Mutating a nanobody against a TonB family protein

The target is a TonB family protein from Erwinia aphidicola.

Target sequence: MLCFVILLIFSSSSIAQTNTITYPPRAERLRITGYVEMTYDIDKSGKVDSLIITDSYPHGVFEAAVKKSAKNWVFEPDNPRRVTKQRVFFK

Starting nanobody, numbered sequentially rather than by an antibody scheme: QVQLQESGGGLVQAGGSLRLSCTASGRTSSIDDMGWFRQAPGKEREFVATVELEIGIIDYADSVKGRFTISRDNAKNTVYLQMNSLKPEDTAVYYCAAALDVLGRSPEDVDYWGQGTQVTVSS

Computed backbone of the complex, before any changes:
């Protein structure tokens, strides 16, 4: 069963975009919860750039899920900015 | 087939710096992630840092944050590990790692290993 966290970022545009992270199947089956914290840029096209994982708990469980999902995130174009702290919870 | 060639290891005093390089050859277009693991004598191989090659997503082990920097040069199929403020505890064989899928922190995620390069930090 796939569970995911929906990430919505406010912008000056009326465009709404659902960004997701896939819950790792083994962690879901074992009921392991936690978080990943990161910093990243949103470029002019609305794509993620320069993402660095800055904290995670438990280690070794959720980092790959963030790395895999973030490649597909889309934000409002023409609003480049830096997200200096984002925590995503897996529950 | 992918082959990984490390370079840049050596002996350095505590507080010093080294820069490791790893160049991939062969079917490199299939590599999703590259990174570094290390193995100290008598210990298991441990995660150091990874970079995802498409958009540059980076993860570091807690023990190296703020001291080590991973970077990539996709045109050269090369990743680098800049190691600053080295401590005797950083002494290990450093292994380049590559994965065809996302590389987490587990050695089990690695599809290709380099031969390793020795880093020795003297006190």
């Amino acid at each position: 069963m796939l569970c995911f966290v929906i990430l919505l970022i406010f912008s000056s545009s009326s465009i709404a975009q659902t960004n997701t992270i896939t819950y790792p199947p083994r962690a879901e089956r074992l009921r392991i919860t936690g978080y990943v914290e990161m910093t990243y840029d949103i470029d002019k096209s609305g794509k993620v750039d320069s993402l660095i994982i800055t904290d995670s708990y438990p280690h070794g469980v959720f980092e790959a899920a963030v790395k895999k999902s973030a490649k597909n995130w889309v934000f409002e174009p023409d609003n480049p900015r830096r997200v200096t702290k984002q925590r995503v919870f897996f529950k | 087939q992918v082959q990984l060639q490390e370079s840049g290891g050596g002996l350095v005093q505590a507080g010093g710096s080294l820069r490791l390089s790893c160049t991939a050859s062969g079917r490199t277009s299939s590599i999703d992630d590259m990174g570094w693991f290390r193995q100290a004598p008598g210990k298991e191989r441990e995660f150091v840092a990874t970079v995802e090659l498409e958009i540059g997503i980076i993860d570091y082990a807690d023990s190296v944050k703020g001291r080590f920097t991973i970077s990539r040069d996709n045109a050269k199929n090369t990743v680098y590990l800049q190691m600053n403020s080295l401590k005797p505890e950083d002494t290990a064989v450093y292994y380049c790692a590559a994965a065809l899928d996302v590389l987490g922190r587990s050695p089990e995620d690695v599809d290709y290993w380099g031969q390793g390069t020795q880093v020795t930090v003297s006190s």

All structures and binding outcomes described here are computed predictions, not measurements.

Step 1. What does D33L/R105F do to the nanobody? D33 in CDR1 forms a salt bridge with target K67, while R105 in CDR3 pairs with target E63, hydrogen-bonds to H59 and rests against G60. Result: Predicted binding is greatly reduced, and the starting design remains the baseline. The variant has no reliable modelled pose. Two hydrophobic side chains cannot replace two salt bridges, which probably explains the loss, though either mutation could dominate.

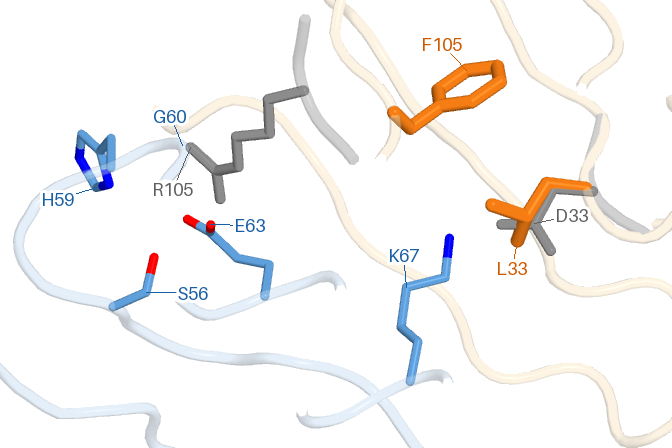
D33L/R105F is overlaid on the earlier pose, with old side chains in gray, new ones in orange and target residues, including H59, E63 and K67, in blue. Each close-up shows one of several predicted models, with close polar atoms joined by dashes; a bond that most other predictions lack is treated as absent in the text.

Step 2. How does I55L/I57V in CDR2 fare? Binder I55 lies against target V48 and K71, and binder I57 against target L51 and K67, so each touches both strand and helix. Result: The pair is predicted to impair binding severely and is discarded. No dependable complex emerges. Both positions stay hydrophobic, suggesting that at least one depends on the particular shape of isoleucine.

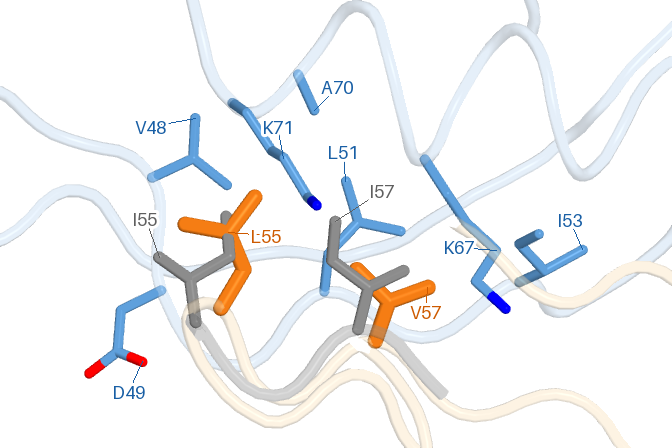
I55L/I57V is shown with target V48, L51, K67 and K71.

Step 3. What follows from V102F/R105H in CDR3? Binder V102 sits on the target helix at A64, K67 and K68, and binder R105 engages target H59, G60 and E63. Result: Predicted binding is reduced, so the baseline stands. F102 trades target A64 for K71. H105 still touches target H59 and G60 but makes neither the hydrogen bond nor the salt bridge, and binder D32 loses its bridge to target K71. Histidine, shorter and mostly neutral, is probably a poor substitute for arginine here.

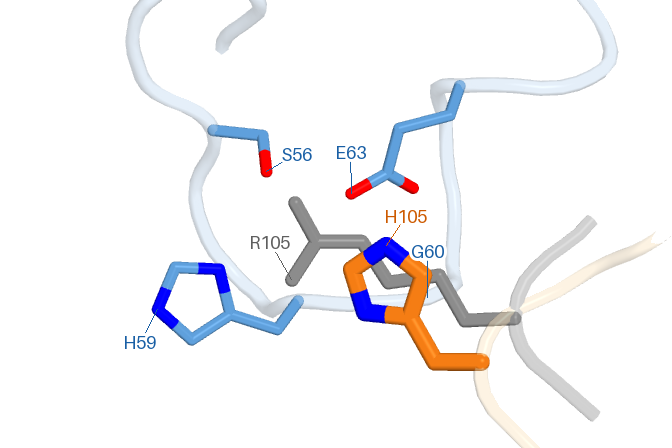
R105H appears beside target S56, H59, G60 and E63.

Step 4. What is the effect of D32K/I57L? Binder D32 in CDR1 forms a salt bridge with target K71, and binder I57 contacts target L51 and K67. Result: Predicted binding is sharply reduced, and neither mutation is kept. The nanobody cannot be placed with confidence. K32 may repel the target lysine, while leucine, branching farther from the backbone than isoleucine, may fit poorly at position 57.

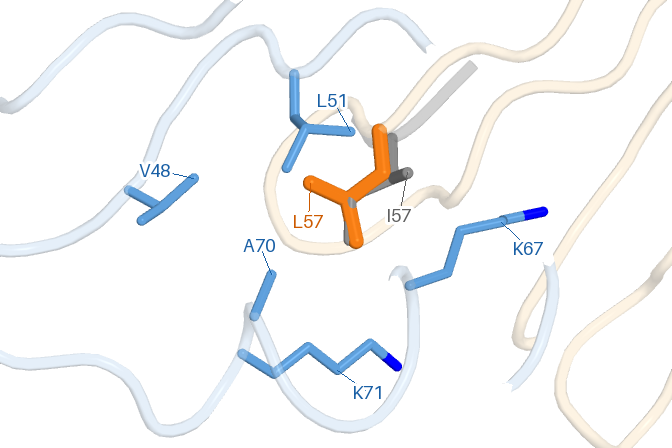
I57L is drawn among target V48, L51, K67 and K71.

Step 5. What happens with I55L/D59Y? Binder I55 touches target V48 and K71. Binder D59, also in CDR2, rests on target I53, near the like charge of target E63. Result: The mutations are predicted to impair binding greatly and are dropped. The modelled pose is uncertain, and any relief of charge repulsion appears to be outweighed. I55L also featured in step 2, which makes it a suspect, but the bulky tyrosine could be responsible too.

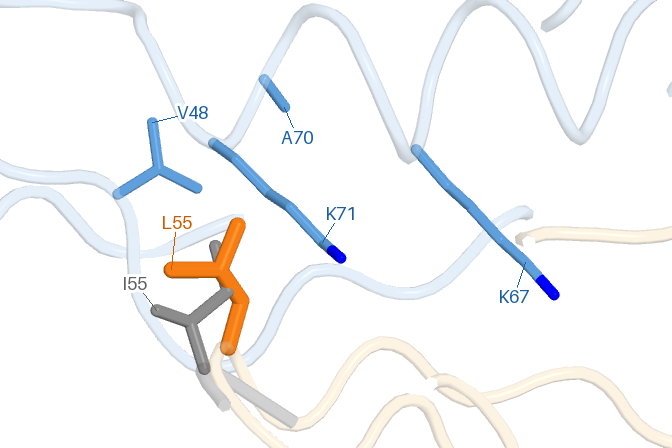
I55L is shown near target V48, K67, A70 and K71.

Step 6. How does the design respond to T50R/L103G? Binder T50 in CDR2 hydrogen-bonds to target K67, as does the backbone of binder L103 in CDR3. Result: Predicted binding is much reduced, leaving the baseline as it is. There is no trustworthy pose to inspect. Arginine would bring a long, positive side chain beside the target lysine, and glycine may make CDR3 too flexible.

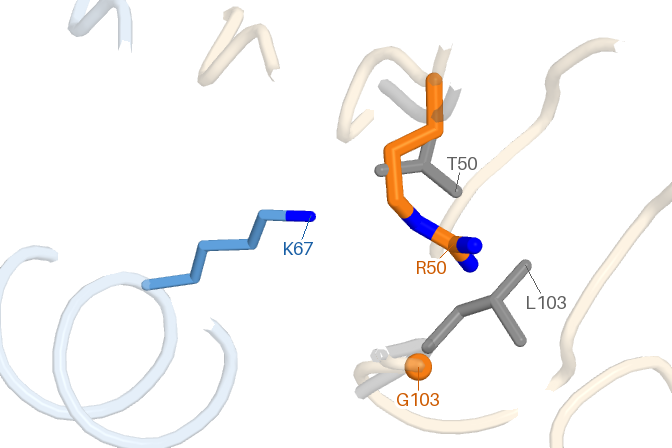
T50R/L103G is pictured with target K67.

Step 7. What comes of S29F/V102I? Binder S29 in CDR1 has no consistent target contact, while binder V102 meets target A64, K67 and K68. Result: The pair is predicted to impair binding and is not carried forward. F29 makes no stable contact either, and I102 touches the same three residues as valine. The contacts do not explain the decline.

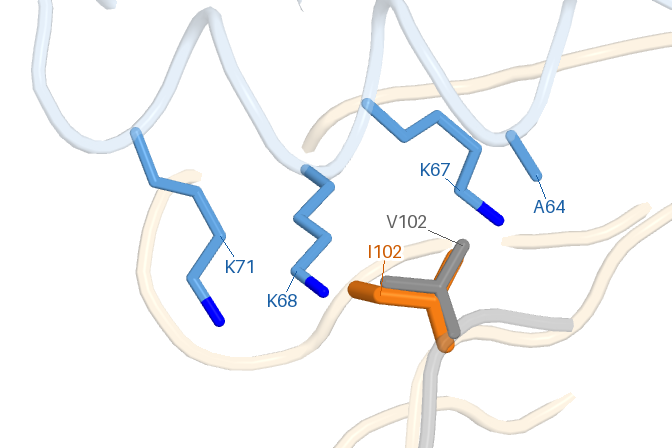
V102I is shown against target A64, K67, K68 and K71.

Step 8. What does E52S/I57D change? Binder E52 in CDR2 lies along target K71 and forms a salt bridge with it, and binder I57 touches target L51 and K67. Result: Predicted binding is severely reduced, and the baseline holds. No convincing arrangement is found. Serine gives up a charge pair and aspartate puts a charge in a hydrophobic contact, both plausible costs.

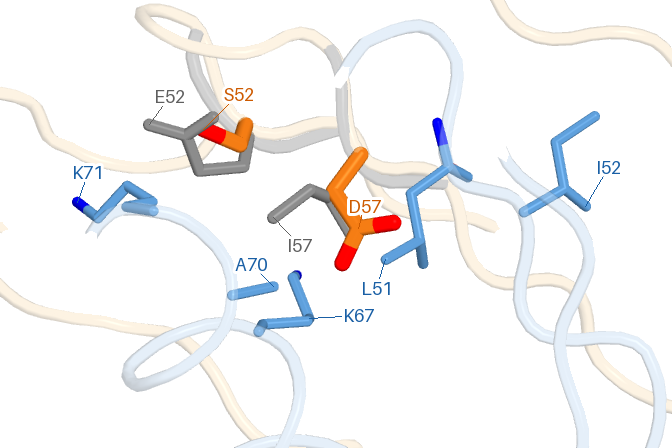
E52S/I57D is overlaid on the earlier pose, near target L51, K67 and K71.

Step 9. How does I57Y/R105K compare with the baseline? Binder I57 sits against target L51 and K67, and binder R105 bonds to target H59 and E63. Result: A large reduction in predicted binding rules the pair out. Its position on the target is unresolved. Tyrosine may be too large for the space, and lysine keeps the positive charge but lacks arginine's flat group of hydrogen-bond donors.

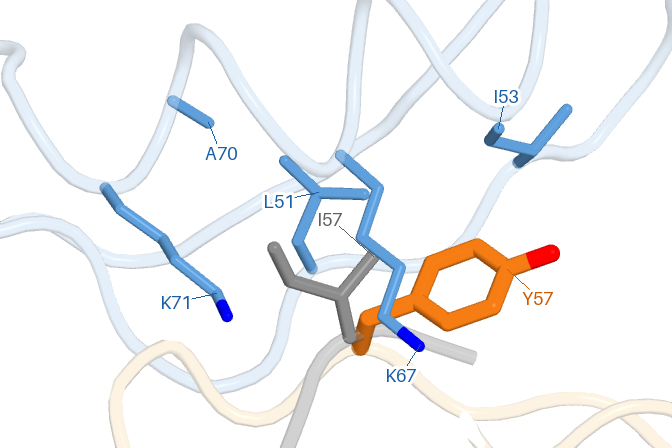
I57Y appears with target L51, I53, K67 and K71.

Step 10. What happens with V102I/L103W? Binder V102 contacts target A64, K67 and K68, and binder L103 hydrogen-bonds to K67 through its backbone. Result: Predicted binding is improved, and this variant becomes the baseline. Both positions keep their contacts, while binder D32 loses its salt bridge to target K71 and binder T50 its hydrogen bond to target K67. These changes do not account for the gain. Since V102I accompanied a decline in step 7, tryptophan may be helping, perhaps by steadying CDR3, but neither mutation is tested alone.

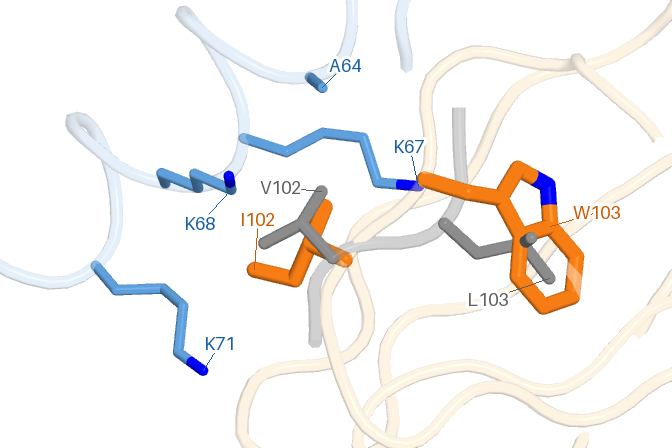
V102I/L103W is drawn beside target A64, K67, K68 and K71.

Step 11. What is the effect of A99S/S106R? Neither of these binder CDR3 residues has a lasting contact with the target. Result: The pair is predicted to improve binding, and both mutations join the baseline. R106 reaches G60 in a target loop, S99 makes no regular contact, and binder D62 loses its hydrogen bond to target H59. The longer side chain at 106 may usefully extend the interface, although an indirect effect of S99 is possible.

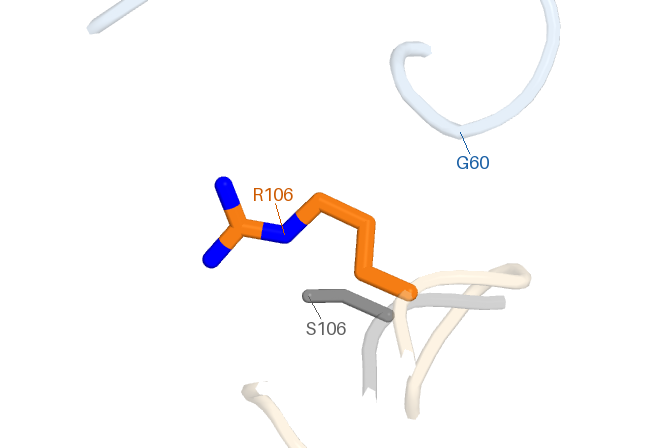
S106R is shown with target G60.

Step 12. How does I102W/R105Q fare? In the current baseline, binder I102 touches target A64, K67, K68 and K71, and binder R105 bonds to target H59 and E63. Result: Predicted binding is greatly reduced, so both mutations are set aside. The variant settles into no reliable pose. Tryptophan may crowd the helix, and neutral glutamine cannot form the salt bridge.

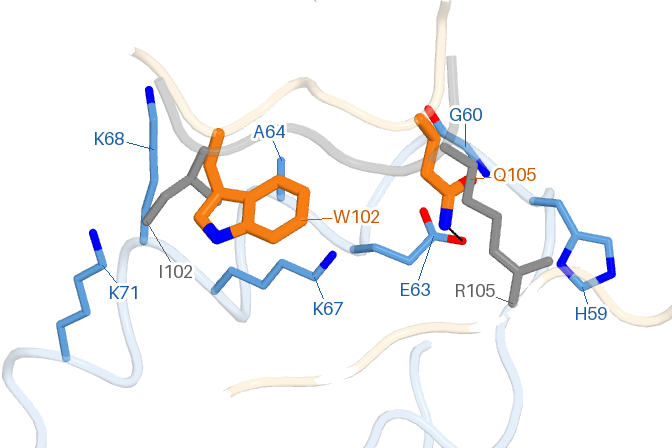
I102W/R105Q is pictured with target H59, E63, A64, K67, K68 and K71.

Step 13. What follows from I58Q/R105Y? Binder I58 in CDR2 makes backbone hydrogen bonds with the target strand at L51 and I53, while binder R105 holds target H59 and E63. Result: The pair is predicted to impair binding strongly and is not adopted. Q58 preserves the backbone bonds and adds contact with target I52. Y105 merely rests on target E63, binder I102 loses target K71, and binder W103 loses its bond to target K67. With the strand pairing intact, the missing arginine is the likelier cause.

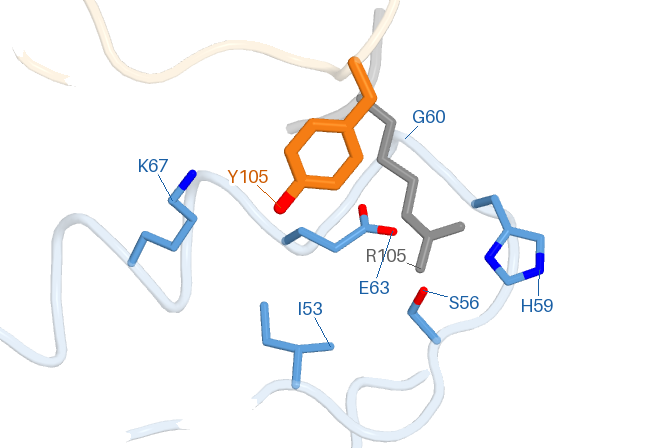
R105Y appears among target H59, G60, E63 and K67.

Step 14. What does I58E/R105I do at the same positions? Again, binder I58 pairs with the backbone of target L51 and I53, and binder R105 bonds to target H59 and E63. Result: Predicted binding is heavily reduced, and the baseline stays. E58 keeps the pairing and touches target I52, as binder Y60 now does. I105 lies against target H59 and G60 without polar bonds. Nonpolar contact seems unable to replace arginine's interactions, though the new charge at 58 may also cost something.

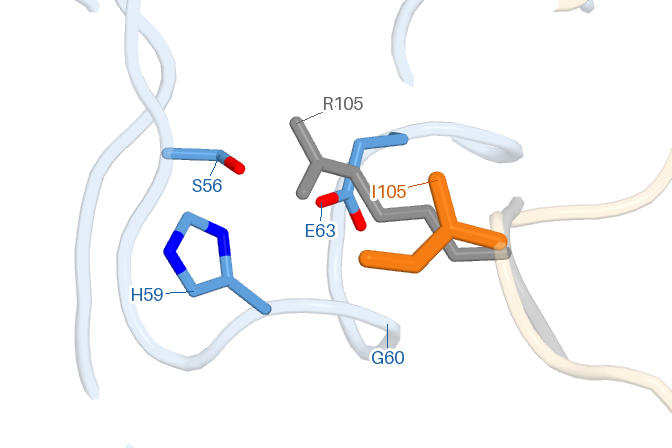
R105I is drawn near target S56, H59, G60 and E63.

Step 15. What comes of E52K/I55V? Binder E52 forms a salt bridge with target K71, which binder I55 also touches. Result: These mutations are predicted to impair binding severely and are left behind. No pose is dependable. The charge reversal probably turns attraction to K71 into repulsion, and the shorter valine may offer less contact.

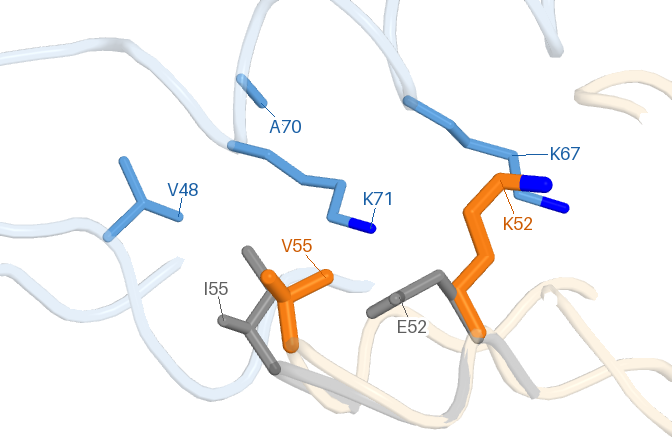
E52K/I55V is overlaid on the earlier pose, beside target V48, K67, A70 and K71.

Step 16. What happens when I102V/R106S restores two starting residues? Binder I102 touches target A64, K67, K68 and K71, and binder R106 touches target G60. Result: Predicted binding is much reduced, so the baseline retains I102 and R106. V102 no longer reaches target K71, and S106 has no stable contact. Binder D62 regains its bond to target H59 and binder R105 picks up target G60, evidently without compensating. The extra reach at 102, 106 or both appears to matter, since S99 and W103 are still present.

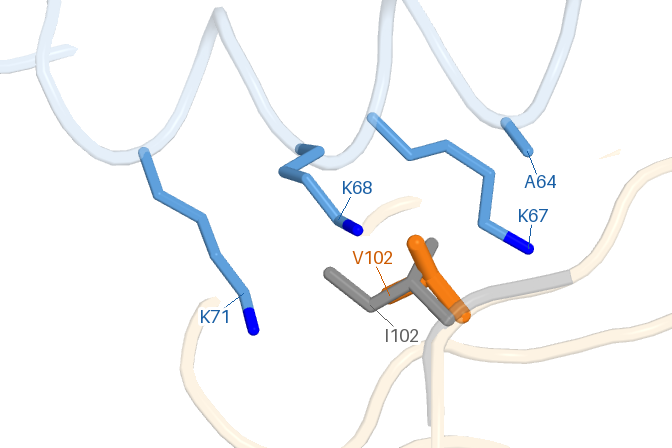
I102V is shown against target A64, K67, K68 and K71.

Step 17. How does the design respond to I58W/R106L? Binder I58 bonds through its backbone to target L51 and I53, and binder R106 rests on target G60. Result: Predicted binding is improved, making this variant the baseline. W58 keeps the backbone bonds and lies over target S50 and I52, while L106 maintains the contact with target G60. Binder I55 and G56 gain backbone hydrogen bonds to target S50, and I55 touches target V48 again, though binder I102 loses target A64. The broad tryptophan ring may support a longer strand pairing, and position 106 seems not to need a charge. The two contributions cannot be separated.

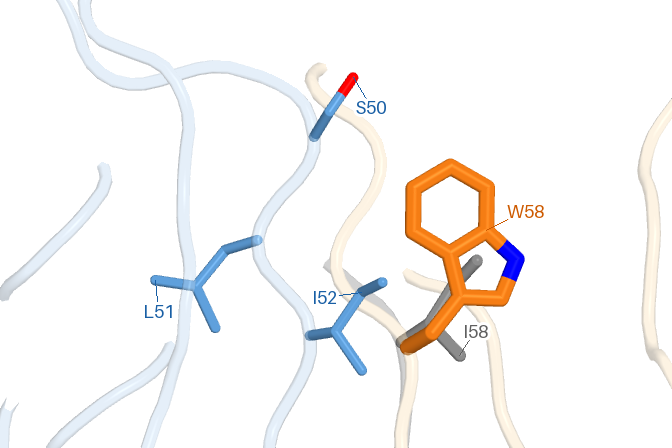
I58W is pictured with target S50, L51 and I52.

The best design overall comes from step 17. It carries I58W/A99S/V102I/L103W/S106L relative to the start, its predicted binding is greatly improved, and its interface is modelled with confidence.

Final sequence: QVQLQESGGGLVQAGGSLRLSCTASGRTSSIDDMGWFRQAPGKEREFVATVELEIGIWDYADSVKGRFTISRDNAKNTVYLQMNSLKPEDTAVYYCAASLDIWGRLPEDVDYWGQGTQVTVSS

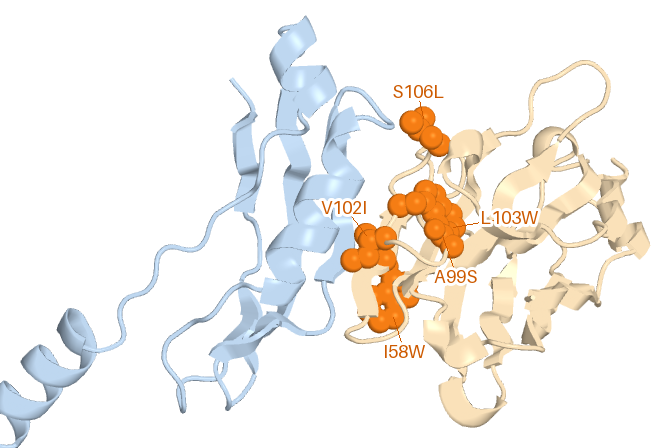
The whole final complex shows the target in pale blue and the binder in pale orange, with side chains that differ from the start as orange spheres.

What does this target want from a binder? The predictions favor a CDR2 that pairs, backbone to backbone, with target S50, L51 and I53, with isoleucines at binder 55 and 57 bridging strand and helix. The backbone bonds at binder 58 survive every side chain tried, and tryptophan there adds contact with target S50 and I52. In the framework, binder D62 and K65 hydrogen-bond to target H59 and T54, respectively.

Along the helix, the predictions favor complementary charges: acidic binder D33 for target K67, acidic binder E52 and E54 for target K71, and binder R105 for target E63 and nearby H59. Elsewhere in CDR3, they favor isoleucine at 102 together with tryptophan at 103, and a side chain at 106 long enough to reach target G60, whether leucine or arginine.

The predictions argue against replacing binder R105, even with lysine, reshaping I55 or I57, putting an aromatic ring at 102, and removing acidic residues or adding positive ones opposite the target's lysines. Every step changes two residues, so these preferences are inferred from patterns across pairs of mutations.